# Side-chain swaps in a nanobody against Stage 0 sporulation protein A

The target is Stage 0 sporulation protein A from Bacillota, or possibly one domain of it.

Target sequence: MEMTLDKRISQMLHEYEMKPSIRGYRYLREAIKLVYENEGYLNAITKELYPTIAEKYETEWSRVERAIRYAIQSAWFHNPFSPSRPTNSEFIAMAAEDLRWKSQGIA

Starting nanobody, numbered sequentially along the chain: EVQLVESGGGLVQPGGSLRLSCAASGFTFRDYWMHWVRQAPGKGLEWIGRISYSGRTSYAPSLKSLVTISRDNSKNTLYLQMNSLRAEDTATYYCVRSKHMSLNPKNLHWGQGTTVTVSS

Computed backbone of the complex, before any changes:
């Protein structure tokens, strides 16, 4: 029996040590889900992805963007040699790709 | 037991090229992010780049045109191609396994390193 997509996204975010109480967690999870289901959202982040999430949670698209950036920043480990934090779109795209990779079995 | 064994280091002349390898065992290699990190003598650690499960790479901006990271999941091997080597590239090069694209120490496994010396 396959684990639900929601549970798989939550497990991935847990691996980044992102707590569900972090501001923007729900928005980020929704963003990853939408991009996983329709990669076209990556071509229209500000025009479609953020507004779609904002409508669902009755907020503004700019607040969605900032909260997702905060969530990624809070989960991103920094040290003197670490790479810089990814953009929202980079993280979301890579997260969706990771989920697709792990849903593909090796035959 | 997770093992990461780097090889291919050695003495090379300025302007030369070198390919480093990292042999992985004791874990499902294809399910992990991999990074290369180096440490010059007397200096701190410097991140070189990373590669995702599917082969998507990112590099430190200063090294972007000089290095290429690749992986062969069928051989459990990570590679670092370095070109146009200079004395400042003299360092110990480490293969690093991570659960994800960030370098959180809690999720890292390090190899023992291989030393590259760039000298006339």
């Amino acid at each position: 029996m396959e684990m639900t997509l929601d549970k798989r996204i939550s497990q991935m975010l847990h691996e980044y040590e992102m707590k569900p109480s972090i501001r923007g967690y729900r928005y980020l999870r929704e963003a990853i889900k939408l991009v996983y289901e329709n990669e076209g959202y990556l071509n229209a982040i500000t025009k479609e992805l953020y507004p779609t999430i904002a409508e669902k949670y009755e907020t503004e698209w700019s607040r969605v963007e900032r909260a997702i950036r905060y969530a990624i920043q809070s989960a991103w480990f920094h040290n003197p040699f670490s790479p810089s934090r990814p953009t929202n779109s980079e993280f979301i795209a890579m997260a969706a790709e990771d989920l697709r990779w792990k849903s593909q079995g090796i035959a | 037991e997770v093992q990461l064994v780097e090889s291919g280091g050695g003495l090379v002349q300025p302007g030369g090229s070198l390919r480093l390898s990292c042999a992985a065992s004791g874990f499902t290699f294809r399910d992990y992010w991999m990074h290369w990190v180096r440490q010059a003598p007397g200096k701190g650690l410097e991140w070189i780049g990373r590669i995702s499960y599917s082969g998507r790479t990112s590099y430190a901006p200063s090294l972007k045109s000089l290095v290429t990271i690749s992986r062969d999941n069928s051989k459990n091997t990570l590679y670092l191609q370095m070109n146009s080597l200079r004395a400042e590239d003299t360092a110990t090069y480490y293969c690093v396994r991570s659960k994800h694209m960030s370098l959180n120490p809690k999720n890292l496994h390090w190899g023992q390193g291989t030393t590259v010396t760039v000298s006339s």

Every structure and binding effect described here is computed rather than measured.

## Arg56Gln

Is the Arg56Gln mutant predicted to be a weaker or stronger partner for the target? Apparently neither. In the binder's CDR2, Arg56 rests against target Met94 and forms a salt bridge with target Glu97. Glutamine keeps the first contact and replaces the bridge with a hydrogen bond, suggesting that a neutral donor suffices. The starting design remains the incumbent, the best so far and the basis for the next mutant.

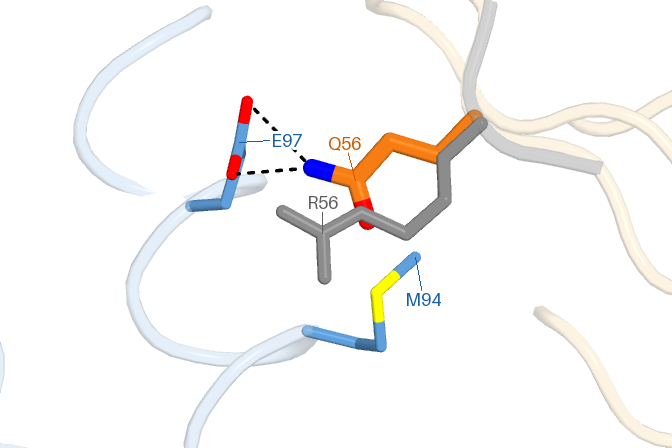
Arg56Gln is shown with the old side chain in gray, the new one in orange, and target Met94 and Glu97 in blue. The close-ups each come from a single predicted structure, whose polar contacts are dashed; the description keeps to bonds found in a majority of the models.

## Arg30Gln and Ser54Val

In predicted binding, is Arg30Gln with Ser54Val an improvement or a regression? Neither; it matches the incumbent, which stays. In CDR1, position 30 trades a backbone hydrogen bond to target Trp101 for packing against it. In CDR2, valine loses serine's hydrogen bond to target Glu97 and leans on the same tryptophan. The new packing may offset the lost bonds.

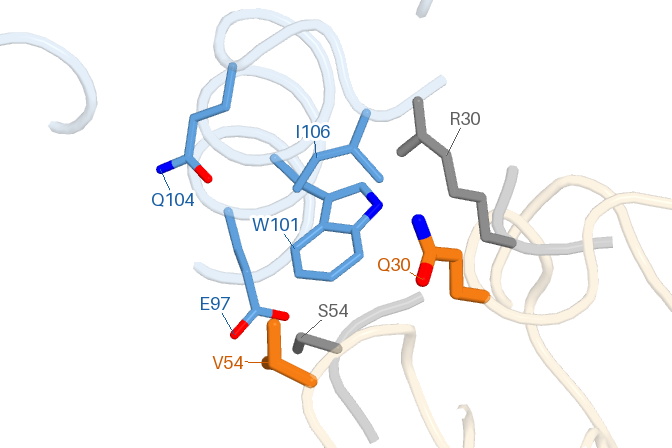
Arg30Gln and Ser54Val are shown with target Glu97, Trp101, Gln104 and Ile106.

## Met101Phe

Would Met101Phe be expected to mature affinity? No, predicted affinity stays flat. Both side chains at this CDR3 position nestle among target Tyr16, Trp76, Phe91 and Met94, so this hydrophobic patch seems to accept a ring. Some contacts disappear elsewhere, including the salt bridge from binder Arg50 to target Glu90. Methionine stays.

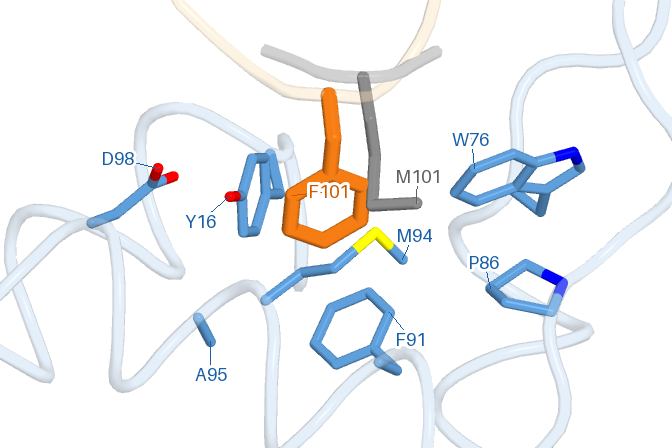
Met101Phe is shown among target residues including Tyr16, Trp76, Phe91 and Met94.

## His100Gly and Leu103Pro

Do His100Gly and Leu103Pro make a weaker or stronger predicted partner? Weaker, it appears. In the incumbent's CDR3, His100 hydrogen-bonds to the backbone of target Glu15 and lies against Glu15 and Tyr16, while Leu103 meets target Phe81. The mutant cannot be placed reliably, so its contacts are unknown. Glycine loosens a backbone and proline restricts it, and either could disturb the loop. Neither is kept.

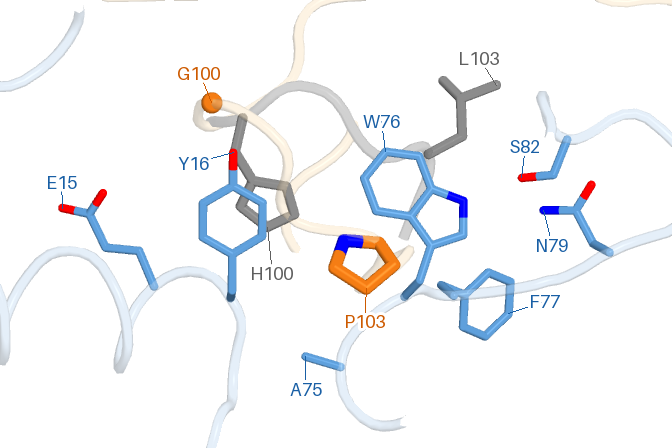
His100Gly and Leu103Pro are laid onto the incumbent's pose, near target Glu15, Tyr16, Trp76 and Phe77.

## His100Asn and Asn104Arg

In modelled binding, is His100Asn with Asn104Arg an improvement or a regression? An improvement, and this mutant becomes the incumbent. In CDR3, Asn104 hydrogen-bonds to target Glu17 and touches target Phe77. The longer, positive arginine keeps the Phe77 contact, forms a salt bridge with Glu17, and hydrogen-bonds to the target backbone at Tyr16 and Ala75.

Binder Asn100 still touches target Tyr16 but gives up histidine's hold on Glu15, and binder Arg50 loses its bridge to target Glu90. Arginine's reach and charge offer a plausible explanation, though the swaps arrive together and neither can take sole credit.

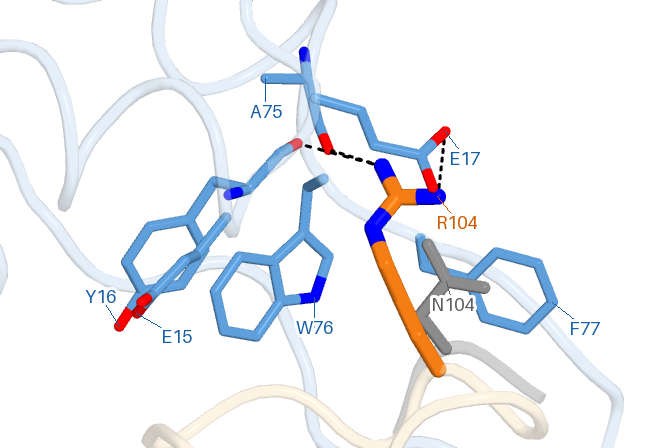
Asn104Arg is shown with target residues including Tyr16, Glu17, Ala75 and Phe77.

## Arg30Lys

Would Arg30Lys count as an affinity-maturing swap? No, computed affinity is level, and arginine stays. This CDR1 position keeps its backbone hydrogen bond to target Trp101, a bond that needs no particular side chain. Binder Arg50 and Ser58 gain polar contacts with target Glu90 while binder Ser102 leaves target Tyr16, with no net benefit.

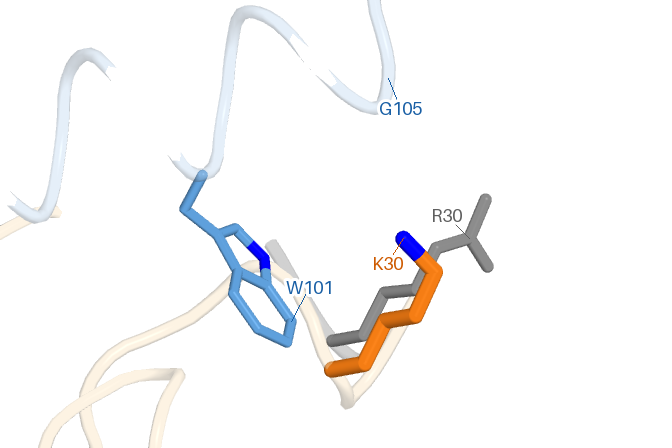
Arg30Lys is shown beside target Trp101 and Gly105.

## Asn100Ile

Is the Asn100Ile mutant modelled as a weaker or stronger partner? Apparently neither. Isoleucine extends this CDR3 position's packing from target Tyr16 to Glu15, and binder Lys99 gains a salt bridge to that glutamate. At target Asp98, binder Tyr53 gains a hydrogen bond as binder Trp33 loses one. Gains and losses may cancel, and asparagine stays.

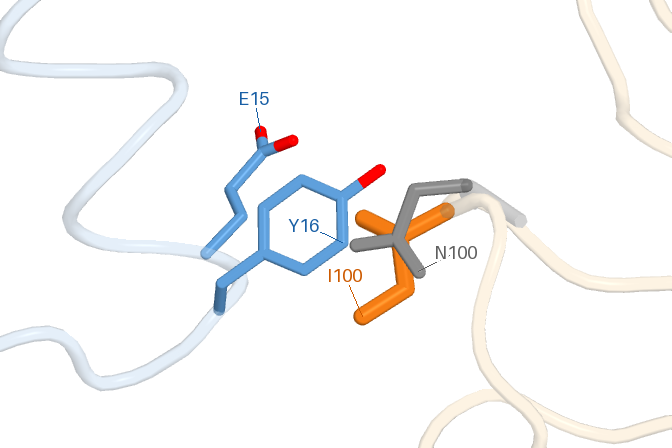
Asn100Ile is shown beside target Glu15 and Tyr16.

## Arg30Leu and Arg104Trp

For predicted binding, is Arg30Leu with Arg104Trp an advance or a regression? A regression, so both arginines stay. Binder Leu30 loses the backbone bond to target Trp101 and finds no lasting contact. Binder Trp104 lies against target Glu17 and His78, without arginine's salt bridge or its bonds to the target backbone. A bulky neutral ring probably suits this polar site poorly, although the leucine may share the blame.

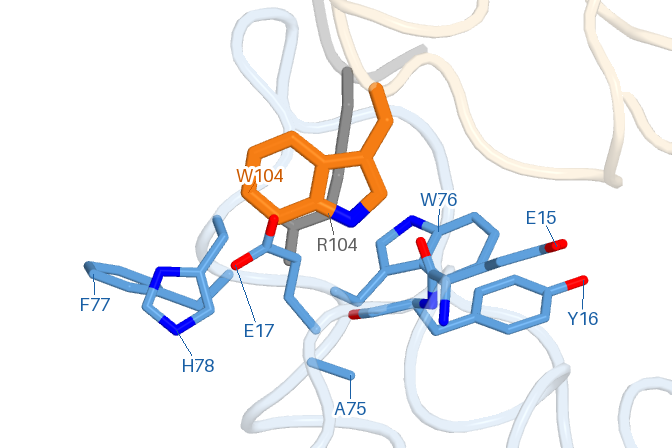
Arg104Trp is shown with target residues including Tyr16, Glu17, Ala75 and His78.

## Met101Trp

Would Met101Trp be expected to mature affinity? No, it erodes predicted affinity and is dropped. The binder's new tryptophan keeps methionine's hydrophobic neighbors, still hydrogen-bonds to target Tyr16, and also reaches target Pro86. However, binder Trp33 parts from target Asp98, and binder Val37 from target Phe81. Since phenylalanine is tolerated here, the larger ring may overfill the site and strain the surrounding interface.

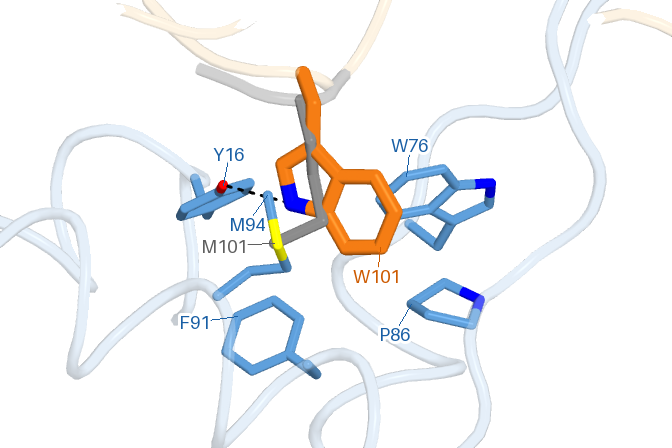
Met101Trp is shown among target Tyr16, Trp76, Pro86, Phe91 and Met94.

## Asn107Ile

Does Asn107Ile make a weaker or stronger partner in the predictions? Weaker, it appears. In CDR3, Asn107 only grazes target Glu15, whereas isoleucine settles against target Phe81 and the nanobody shifts position. CDR2 gains hydrogen bonds to target Glu97, but binder Trp33 leaves target Asp98 and binder Asn100 leaves target Tyr16. The new hydrophobic contact may favor a poorer overall fit, and the swap is dropped.

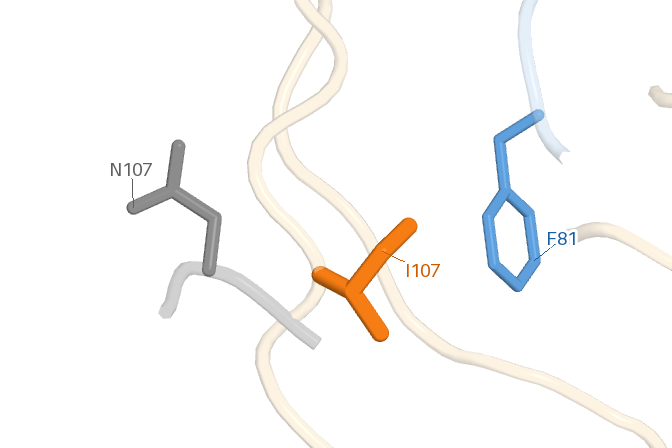
Asn107Ile is shown beside target Phe81, with the old binder laid onto the new pose.

## Tyr53Pro

In computed binding, is Tyr53Pro an improvement or a regression over the incumbent? An improvement, and it is carried forward. In CDR2, tyrosine spans target Asp98, Trp101 and Lys102, while proline touches only Trp101. Binder Arg30 now packs against that tryptophan and binder Asn100 bonds to the backbone of target Glu15, although binder Trp33 loses target Asp98. The contacts do not clearly explain the gain; proline may hold the loop in a favorable shape.

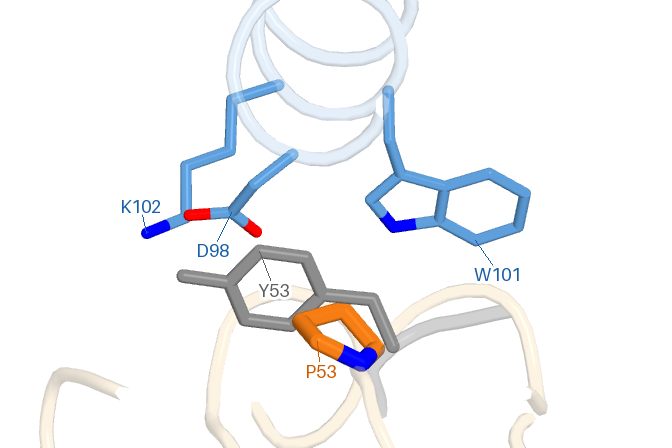
Tyr53Pro is shown with target Asp98, Trp101 and Lys102.

## Ser54Leu

Would Ser54Leu be an affinity-maturing swap? No, modelled affinity falls, and serine stays. Both side chains lie against target Glu97 and Trp101, but leucine cannot supply serine's hydrogen bond to the glutamate. Valine also lacks that bond yet is tolerated alongside Arg30Gln in the starting design, so leucine's greater bulk or the binder's neighboring Pro53 may matter too.

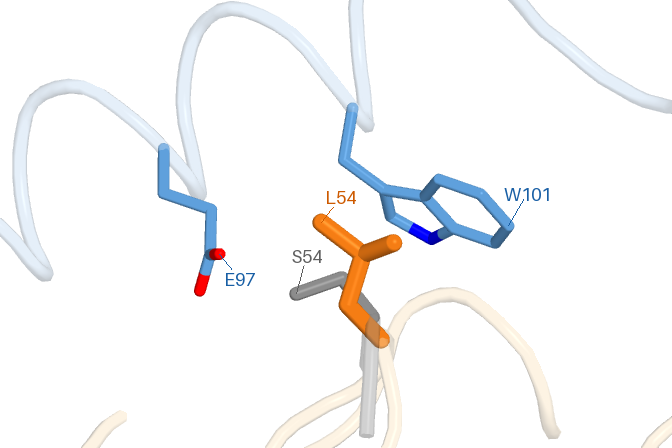
Ser54Leu is shown beside target Glu97 and Trp101.

## Trp33Tyr

Is the Trp33Tyr mutant expected to be a weaker or stronger partner? Stronger, it appears, and it becomes the incumbent. Before the swap, this CDR1 tryptophan contacts only target Met94. Tyrosine preserves that contact, packs against target Asp98 and hydrogen-bonds to it. An aromatic ring tipped with a hydroxyl seems well matched to a methionine lying beside a carboxylate.

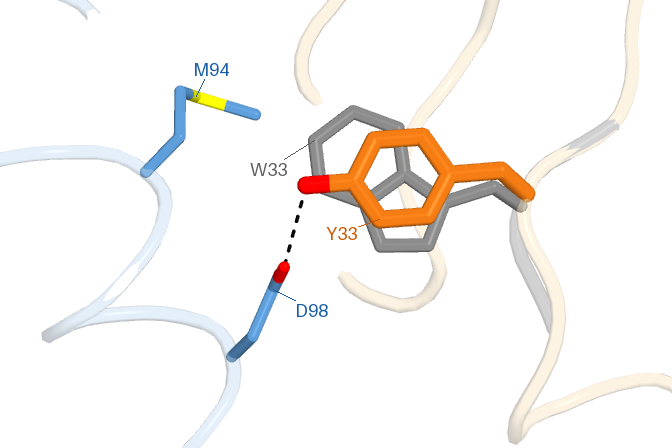
Trp33Tyr is shown with target Met94 and Asp98.

## Arg30Met and Asn100Tyr

In predicted binding, is Arg30Met with Asn100Tyr an improvement or a regression? A large regression, and the incumbent stands. Binder Met30 keeps the backbone bond to target Trp101 but moves its packing to target Ile106 and Ala107. Binder Tyr100 lies against target Glu15 and Tyr16 without asparagine's bond to the Glu15 backbone, and binder Ser102 loses Tyr16. Isoleucine is tolerated at position 100 without that bond, so tyrosine's bulk may be the trouble, but the swaps are not tested separately.

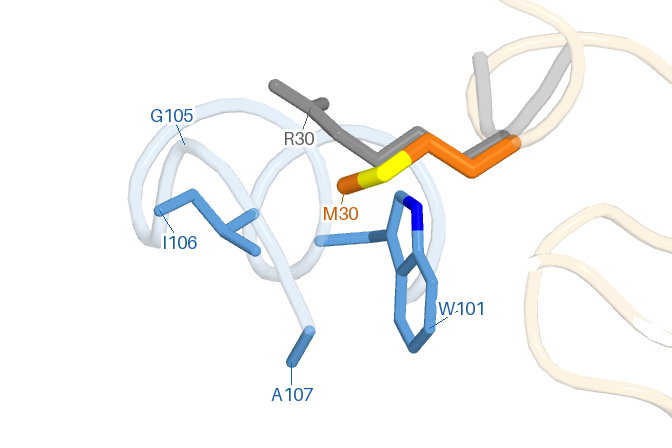
Arg30Met is shown with target Trp101, Gly105, Ile106 and Ala107.

## Ser102Gly

Would Ser102Gly be predicted to mature affinity? No, it erodes it, and serine stays. This CDR3 serine fits against target Tyr16 and Trp76, which glycine hardly reaches. Removing even a small side chain probably leaves a gap by these rings, and may also make the loop more flexible.

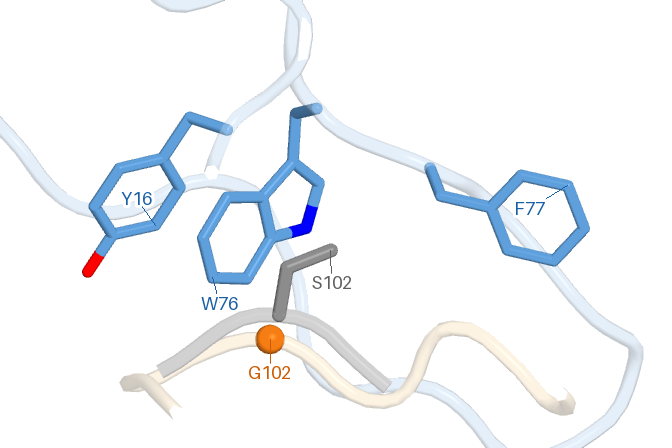
Ser102Gly is shown with target Tyr16, Trp76 and Phe77.

## Asn100Tyr and Arg104Asn

Do Asn100Tyr and Arg104Asn make a weaker or stronger modelled partner? Far weaker, it appears, and neither is kept. Binder Tyr100 touches target Met12, Glu15 and Tyr16, and bonds to Glu15 in place of asparagine's link to its backbone. Binder Asn104 retains target Phe77, but has only a hydrogen bond to target Glu17 instead of arginine's salt bridge and backbone bonds. Losing that network may be costly, and Tyr100 appears in both large regressions, but neither effect is isolated.

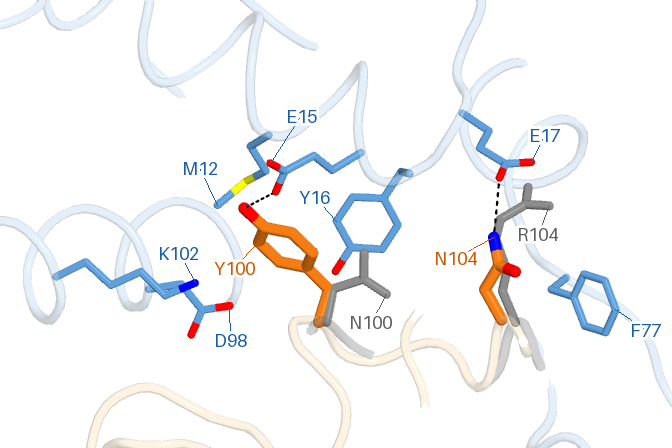
Asn100Tyr and Arg104Asn are shown with target residues including Met12, Glu15, Tyr16, Glu17 and Phe77.

## Trp33Tyr, Tyr53Pro, His100Asn and Asn104Arg together

The best design overall carries these four swaps. It is predicted to bind far better than the starting nanobody, and its interface is modelled with confidence.

Final sequence: EVQLVESGGGLVQPGGSLRLSCAASGFTFRDYYMHWVRQAPGKGLEWIGRISPSGRTSYAPSLKSLVTISRDNSKNTLYLQMNSLRAEDTATYYCVRSKNMSLRPKNLHWGQGTTVTVSS

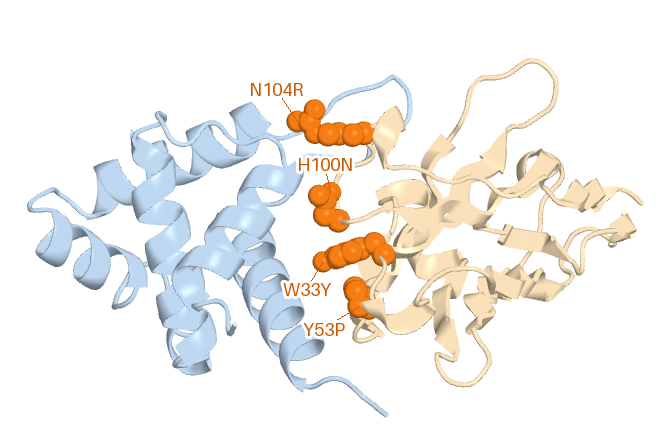
The final complex shows the target in pale blue and the binder in pale orange, with the side chains that differ from the start as orange spheres.

What does this target want from a binder? In CDR3, the predictions favor a long, positive side chain at 104 to reach target Glu17 and the nearby backbone, paired with a compact residue such as asparagine at 100. They favor methionine or phenylalanine at 101 against target Trp76, Phe91 and Met94, and serine over glycine at 102.

In the other loops, they favor tyrosine at 33 for target Met94 and Asp98, proline at 53 against target Trp101, and hydrogen-bond donors at 54 and 56 for target Glu97. Target Phe81 is surrounded by the binder's Leu103 and framework Val37, Leu45, Trp47 and Trp110, though no mutant tests those framework positions.

The predictions argue against tryptophan at binder position 101, leucine at 54 and isoleucine at 107. With less certainty, because the swaps come in pairs, they also discourage tyrosine at 100, replacing Arg104, and combining Gly100 with Pro103. Extra packing alone is no reliable guide, and side chains appear to fare best when their size and polarity both match the site.